User: Which surface does this antibody Fv cover on the PKD domain of human dyslexia-associated protein KIAA0319?

Target: RARAGGRHVLVLPNNSITLDGSRSTDDQRIVSYLWIRDGQSPAAGDVIDGSDHSVALQLTNLVEGVYTFHLRVTDSQGASDTDTATVEVQPD

Starting Fv: VH: QVQLQESGPGLVKPSQTLSLTCSFSGFSLTRSSDVLGWIRQPSGKGLEWLAHIKNKGDVYYNPSLKSRLTISKDTSKNQVSLKITSVTAADTAVYFCAHRNQNDRRYDYWGQGTLVTVSS VL: DIQMTQSTSSLSASVGDRVTITCRASQSINMYLNWYQQKPGKAVKLLIYYTDFLQSGVPSRFSGSGSGTDYTLTISSLQQEDFATYFCQQSHELPWTFGQGTKLEIK

Predicted complex (target, then binder):
């Protein structure tokens, strides 16, 4: 089961966050994590060092708006599940 | 709102250089997150990805065409240019520019395309 | 380069039909598969990304599925505005490549 961490709020000028997928569980060993930016998210924002393929997604340079990220986890048998996290970035 | 518009010469003679411009708005290509790509479609055929350019000037060209392609940007004019040298009839196509976030593996906004015909 | 094949080049269906369009990759693409819609005189529109995520503003009658080398786009109840050409595209490795397209004609 994917667990992406739910809803987060940032207030500018704080524009960085880590989304943690480590609460994800499976009867089989999880072999991959993939974070996918939802198409309604603001276009700006950077993923640090390929972390979108890691258990923890590291984001920086976020702008005002609501970001949505999908976490897909895949087990050793090829079964997958998806959960969603949001980051609301508010003006100061 | 992101918008893109291609412009080009319409007609080019064989062996000449084809020059295309993508003019855009709703982003400035000054952030690391913006990537512009070029895709073409010969008449009645599928789409062929040509190249992309990132805000810091990093480029990647389709290897099948790499020796003939040059992509560049002018951020003060919000424009990206593509040049194709030594054109033949095989380069006749509709040419599209398209936008993506650098962390996405999909093009979310496309221009309407511009037709270029290579004919003597 | 990864070859993308849409075995059906043209498909006729009626308004209200369930339509399925298939796409096959020459090697596994790990679900990095997008679907685009092209209508004459209009910009190409992204419909589905990473196999099954719906792009913002796309009607819920569109859905995607697949894994490995085999992928599908489904329109659950065809509407008149869905007449268009549909392309799959792999984004697993550069150069990104497209299928040849499937033209959906509404009859």
């Amino acid at each position: 089961r994917a667990r992406a961490g739910g809803r987060h709020v940032l207030v500018l000028p704080n524009n960085s966050i880590t989304l943690d997928g480590s609460r994800s569980t499976d009867d089989q060993r999880i072999v991959s994590y993939l974070w996918i930016r939802d198409g309604q998210s603001p276009a700006a924002g950077d993923v640090i060092d390929g972390s979108d393929h890691s258990v923890a997604l590291q984001l920086t340079n976020l702008v005002e708006g609501v970001y949505t990220f999908h976490l897909r986890v895949t087990d050793s048998q090829g079964a997958s599940d998806t959960d969603t996290a949001t980051v609301e970035v508010q003006p100061d | 709102q992101v918008q893109l518009q291609e412009s080009g010469p319409g007609l080019v003679k064989p062996s000449q250089t084809l020059s295309l411009t993508c003019s855009f708005s709703g982003f400035s290509l000054t952030r690391s997150s913006d990537v512009l790509g070029w895709i073409r479609q010969p008449s009645g055929k599928g789409l062929e990805w040509l190249a992309h350019i990132k805000n810091k000037g990093d480029v990647y060209y389709n290897p099948s065409l790499k020796s003939r392609l040059t992509i560049s940007k002018d951020t003060s004019k919000n424009q990206v240019s593509l040049k194709i040298t030594s054109v033949t009839a095989a380069d006749t196509a509709v040419y599209f520019c398209a936008h993506r976030n650098q962390n996405d593996r999909r093009y979310d906004y496309w221009g309407q395309g511009t037709l270029v015909t290579v004919s003597s | 380069d990864i070859q993308m094949t849409q075995s059906t080049s043209s498909l006729s269906a009626s308004v209200g039909d369930r339509v399925t369009i298939t796409c096959r990759a020459s090697q596994s693409i790990n679900m990095y598969l997008n679907w685009y819609q092209q209508k004459p005189g209009k910009a190409v529109k992204l419909l589905i990304y990473y196999t099954d995520f719906l792009q913002s503003g796309v009607p819920s009658r569109f859905s995607g599925s697949g894994s490995g080398t085999d992928y599908t786009l489904t329109i659950s109840s065809l509407q008149q505005e869905d007449f268009a050409t549909y392309f799959c595209q792999q984004s697993h490795e550069l150069p990104w490549t497209f299928g040849q397209g499937t033209k959906l004609e509404i009859k």

Model: It covers a strand surface bearing Leu34, Ile36, Arg37, His70 and Arg72, plus the loop leading to Asp46. Antibody residues carry H: or L: for the heavy or light chain, target residues have no prefix, and numbering is sequential along each chain. All structures and mutation effects here are computed predictions, not measurements. Each round is compared with the template, the best design so far.

User: What does H:N101H do?

Model: In CDR-H3, H:Asn101 rests against Arg37 and hydrogen-bonds to the Ala43 backbone. Predicted affinity decreases slightly. Histidine keeps both contacts and adds a bond to the Gly45 backbone, so the contacts don't explain the dip.

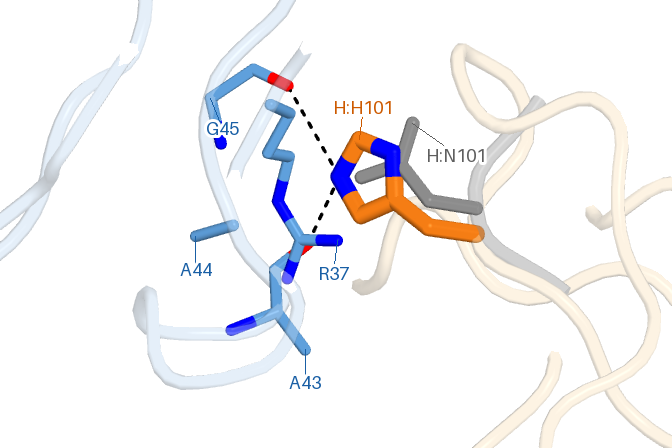
H:N101H beside Arg37, Ala43 and Gly45, with the old side chain gray, the new one orange and target residues blue. Here and below, any dashes link polar atoms that lie close in one sampled model; the description keeps to bonds found in a majority of the models.

User: And L:Y49Q with L:F53K?

Model: Framework residue L:Tyr49 touches Ile36 and hydrogen-bonds to Asp38 and the Gly39 backbone, while L:Phe53 in CDR-L2 covers Ile36, His70, Arg72 and Thr82. The modelled interaction gets far weaker, and no reliable pose emerges. Removing two rings from around Ile36 may be responsible, but this round cannot separate the mutations.

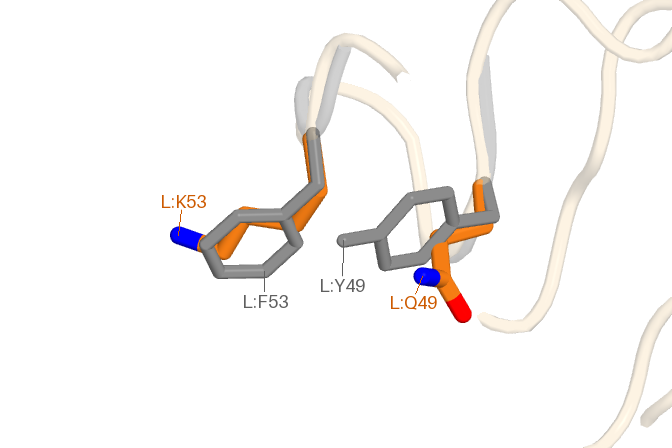
L:Y49Q and L:F53K, with the old binder overlaid on the new pose.

User: What about H:Q102H?

Model: H:Gln102 in CDR-H3 only grazes Asp46. Computed binding goes down. Histidine hydrogen-bonds to Asp46, but light-chain contacts with Asp38 and Arg72 are lost, perhaps outweighing that gain.

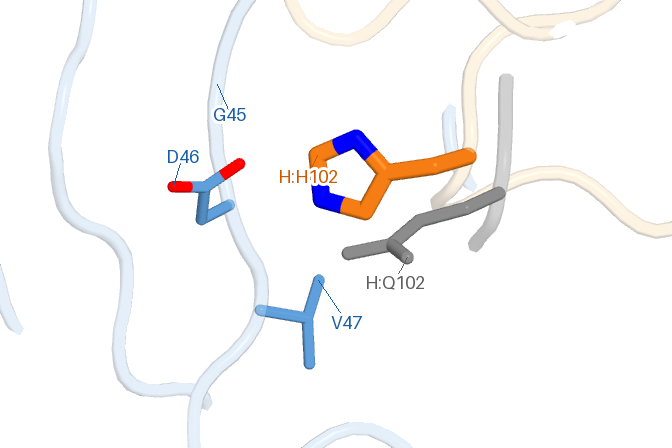
H:Q102H with Gly45, Asp46 and Val47.

User: How does H:N101F fare?

Model: It replaces the amide that bonds to the Ala43 backbone, and predicted affinity is essentially unchanged. The ring lies along Arg37 and Ala43 through Gly45, so broader packing may offset the missing bond. The template keeps asparagine.

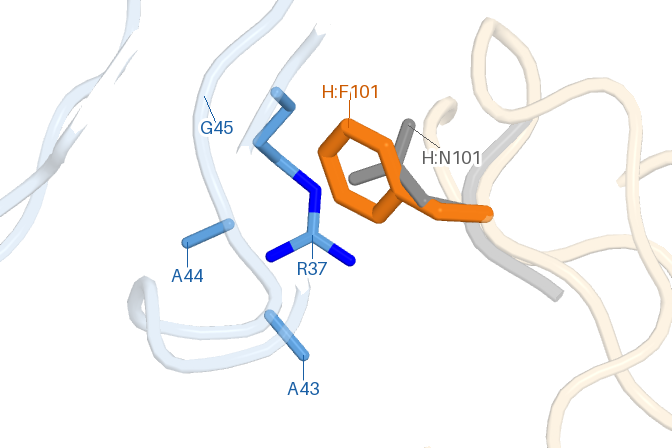
H:N101F with Arg37, Ala43, Ala44 and Gly45.

User: What happens with H:R106Y?

Model: H:Arg106 in CDR-H3 bonds to the Arg37 backbone, bringing two positive charges close together. The mutation is predicted to impair binding. The resulting pose is too uncertain to interpret, though losing that bond could matter in this template.

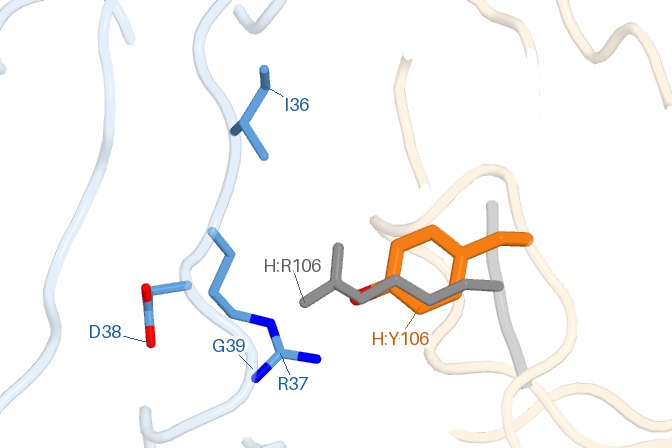
H:R106Y with Ile36, Arg37, Asp38 and Gly39.

User: And L:F53T?

Model: The phenylalanine spans Ile36, His70, Arg72 and Thr82. Computed binding drops sharply, leaving no dependable pose. Threonine is probably too small and polar to cover this patch.

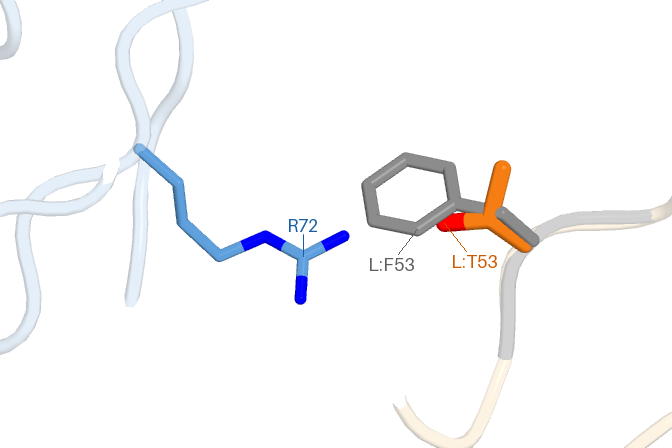
L:F53T near Arg72, with the old binder overlaid on the new pose.

User: What does H:N101Q change?

Model: It lengthens the amide side chain beside Arg37 and Ala43 by one carbon. Predicted affinity decreases. Glutamine retains the backbone bond, but the light chain lets go of Asp38 and Thr82, suggesting that the extra length shifts the fit.

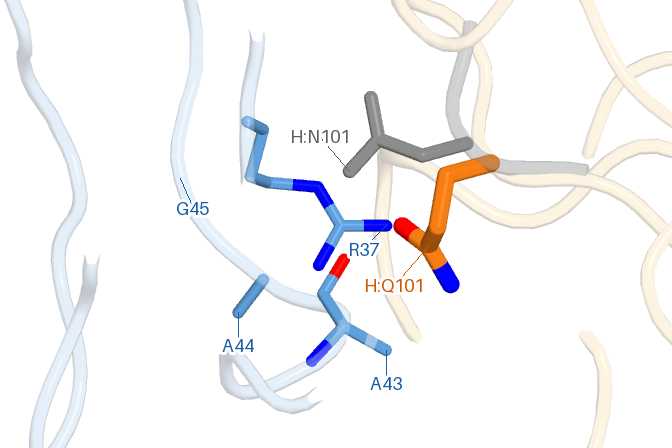
H:N101Q with Arg37, Ala43, Ala44 and Gly45.

User: How about L:F53Q?

Model: An amide replaces the ring lying over Ile36 and His70. The modelled interaction becomes much weaker, and the antibody cannot be placed with confidence. Glutamine is longer than threonine, so lost hydrophobicity looks like the shared problem.

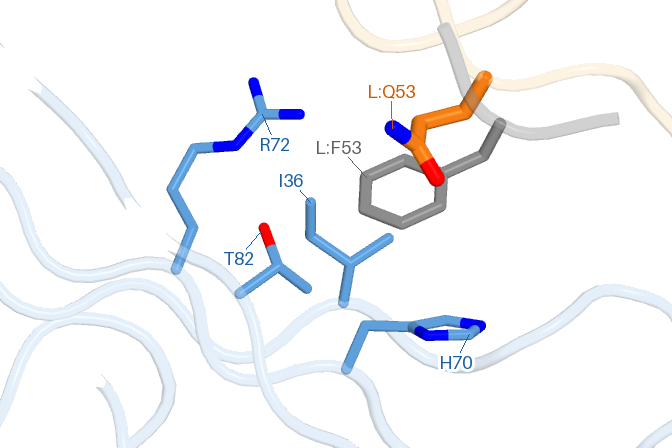
L:F53Q with Ile36, His70, Arg72 and Thr82.

User: And L:F53I?

Model: The same ring on Ile36 and His70 gives way to a branched hydrocarbon. Computed binding stays about level. Isoleucine still touches both residues, though not Arg72 or Thr82, which suggests that nonpolar bulk matters more than aromaticity. The starting design remains the template.

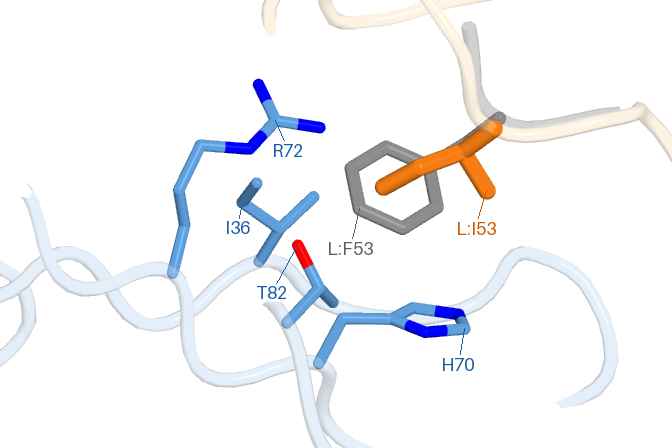
L:F53I with Ile36, His70, Arg72 and Thr82.

User: What comes of H:N101D?

Model: The asparagine sits by Arg37, bonded to the Ala43 backbone. Predicted affinity decreases steeply, with no trustworthy pose. Despite the nearby arginine, a negative charge may be poorly tolerated against the loop's backbone carbonyls.

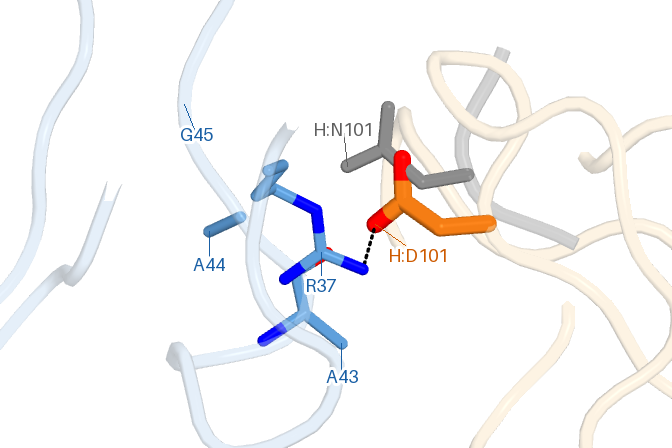
H:N101D with Arg37, Ala43, Ala44 and Gly45.

User: What about H:D108Y with L:Y50W?

Model: H:Asp108 in CDR-H3 has no consistent target contact, while L:Tyr50 in CDR-L2 lies against Leu34, Ile36 and Arg72. Together the mutations are predicted to impair binding. Tryptophan keeps those partners and H:Tyr108 reaches Gly39, but H:Asn101 leaves Arg37 and L:Ser56 loses its bond to Gln40. The added bulk may displace the antibody, though neither mutation can be blamed alone.

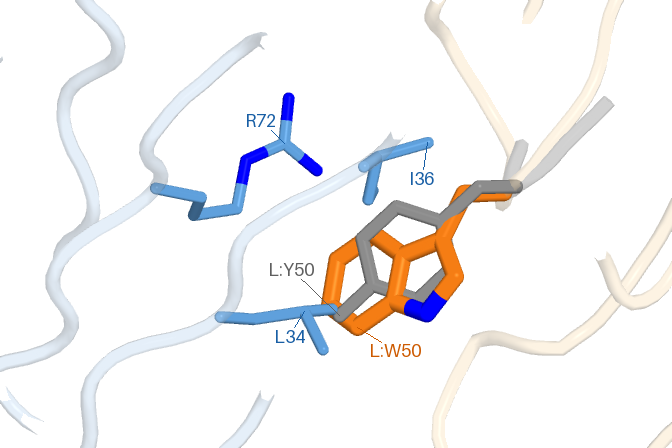
L:Y50W with Leu34, Ile36 and Arg72.

User: And H:N103Q with L:Y32E?

Model: H:Asn103 in CDR-H3 bonds to the Gly45 backbone and touches Val47, and L:Tyr32 in CDR-L1 just brushes Leu34 and His53. Computed binding goes up, and both mutations enter the template. H:Gln103 bonds to the Ala44 and Gly45 backbones and nestles against Arg37, Asp46 and Val47. L:Glu32 meets Leu34 and hydrogen-bonds to His53, while H:Arg105 gains a salt bridge to Asp52. These gains plausibly outweigh lost light-chain contacts with Asp38 and Arg72, but the credit belongs to the pair.

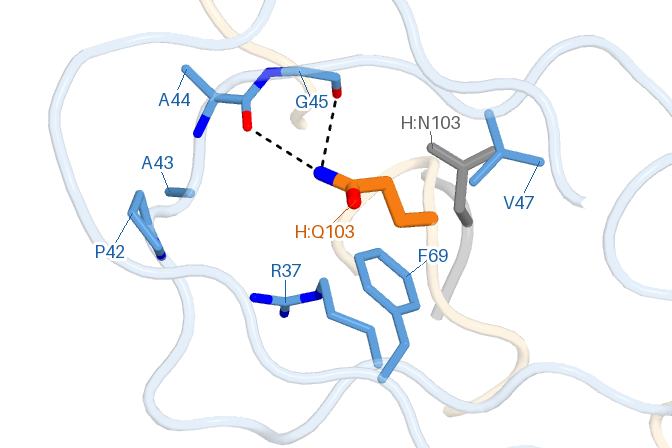
H:N103Q with Arg37, Ala44, Gly45 and Val47.

User: What does H:R106Y do on this template?

Model: The arginine still bonds to the Arg37 backbone, close to that residue's positive charge. This time predicted affinity increases, and the mutation is kept. Tyrosine hardly contacts Arg37, so relief of repulsion is a likely reason. Perhaps the preceding pair's new contacts make the backbone bond dispensable.

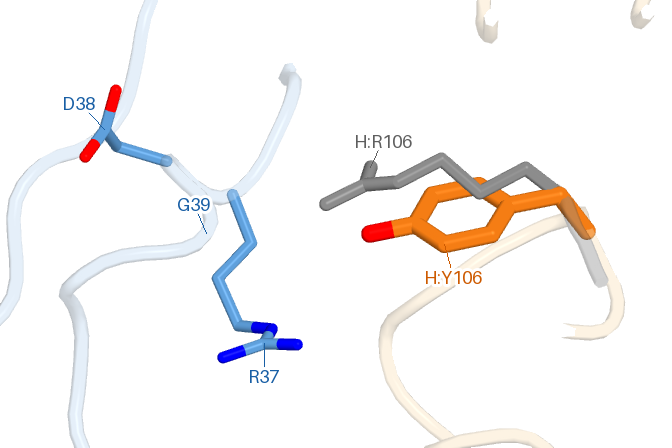
H:R106Y with Arg37, Asp38 and Gly39.

User: How does H:R105S fare?

Model: H:Arg105 in CDR-H3 pairs with Asp52 and both touches and hydrogen-bonds to His53. The modelled interaction gets weaker. Serine makes no lasting contact, presumably because it is short and uncharged, so arginine stays.

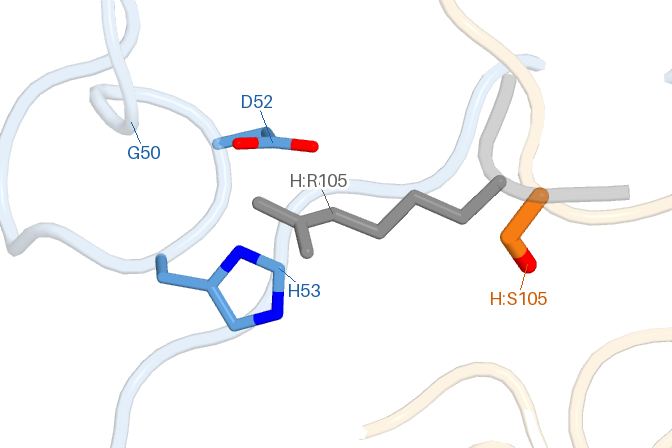
H:R105S with Gly50, Asp52 and His53.

User: And H:N101I?

Model: H:Asn101 still contacts Arg37 and bonds to the Ala43 backbone. Isoleucine is predicted to improve binding slightly and joins the template. It leans on Arg37 and Ala43 without that bond, while H:Ser33 switches its hydrogen bonding from Ala43 to Gly45 and Asp46. As with phenylalanine, nonpolar packing seems able to replace the bond.

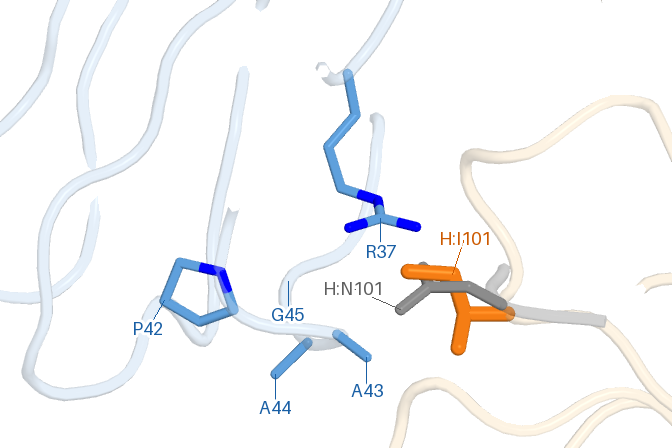
H:N101I with Arg37, Pro42, Ala43 and Gly45.

User: Which design is best overall?

Model: The one carrying H:N101I, H:N103Q, H:R106Y and L:Y32E: VH: QVQLQESGPGLVKPSQTLSLTCSFSGFSLTRSSDVLGWIRQPSGKGLEWLAHIKNKGDVYYNPSLKSRLTISKDTSKNQVSLKITSVTAADTAVYFCAHRIQQDRYYDYWGQGTLVTVSS VL: DIQMTQSTSSLSASVGDRVTITCRASQSINMELNWYQQKPGKAVKLLIYYTDFLQSGVPSRFSGSGSGTDYTLTISSLQQEDFATYFCQQSHELPWTFGQGTKLEIK

Its predicted affinity is far above the starting design's, although the interface is modelled with only moderate confidence.

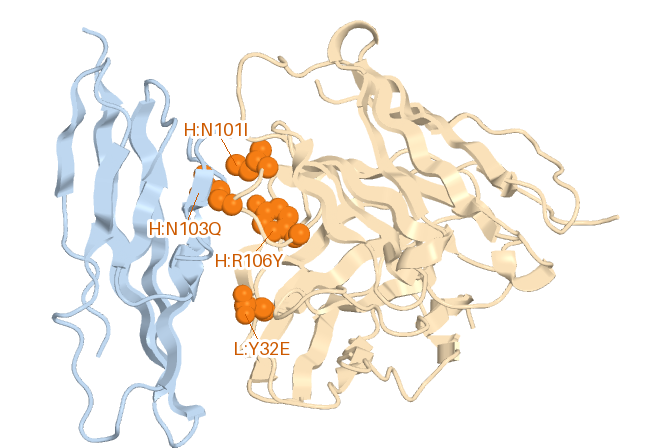
The final complex, with the target pale blue, the binder pale orange and the mutated side chains as orange spheres.

User: What does this target want from a binder?

Model: The predictions favor hydrophobic cover over Leu34, Ile36 and His70, supplied by L:Tyr50 and L:Phe53, with isoleucine tolerated at the latter. Along the loop from Ala43 to Gly45, they lean toward nonpolar H:Ile101 and favor backbone hydrogen bonds from H:Gln103, seen only together with L:Glu32 at His53. Complementary charges complete the modelled interface: H:Asp104 with Arg37, H:Arg105 with Asp52, and L:Asp52 with Arg72.

They argue against polar replacements for L:Phe53, aspartate in place of H:Ile101, and trimming H:Arg105 to serine. Neutral H:Tyr106 beside Arg37 is favored only with H:Gln103 and L:Glu32 present, so a mutation rejected on one template can be worth revisiting on another.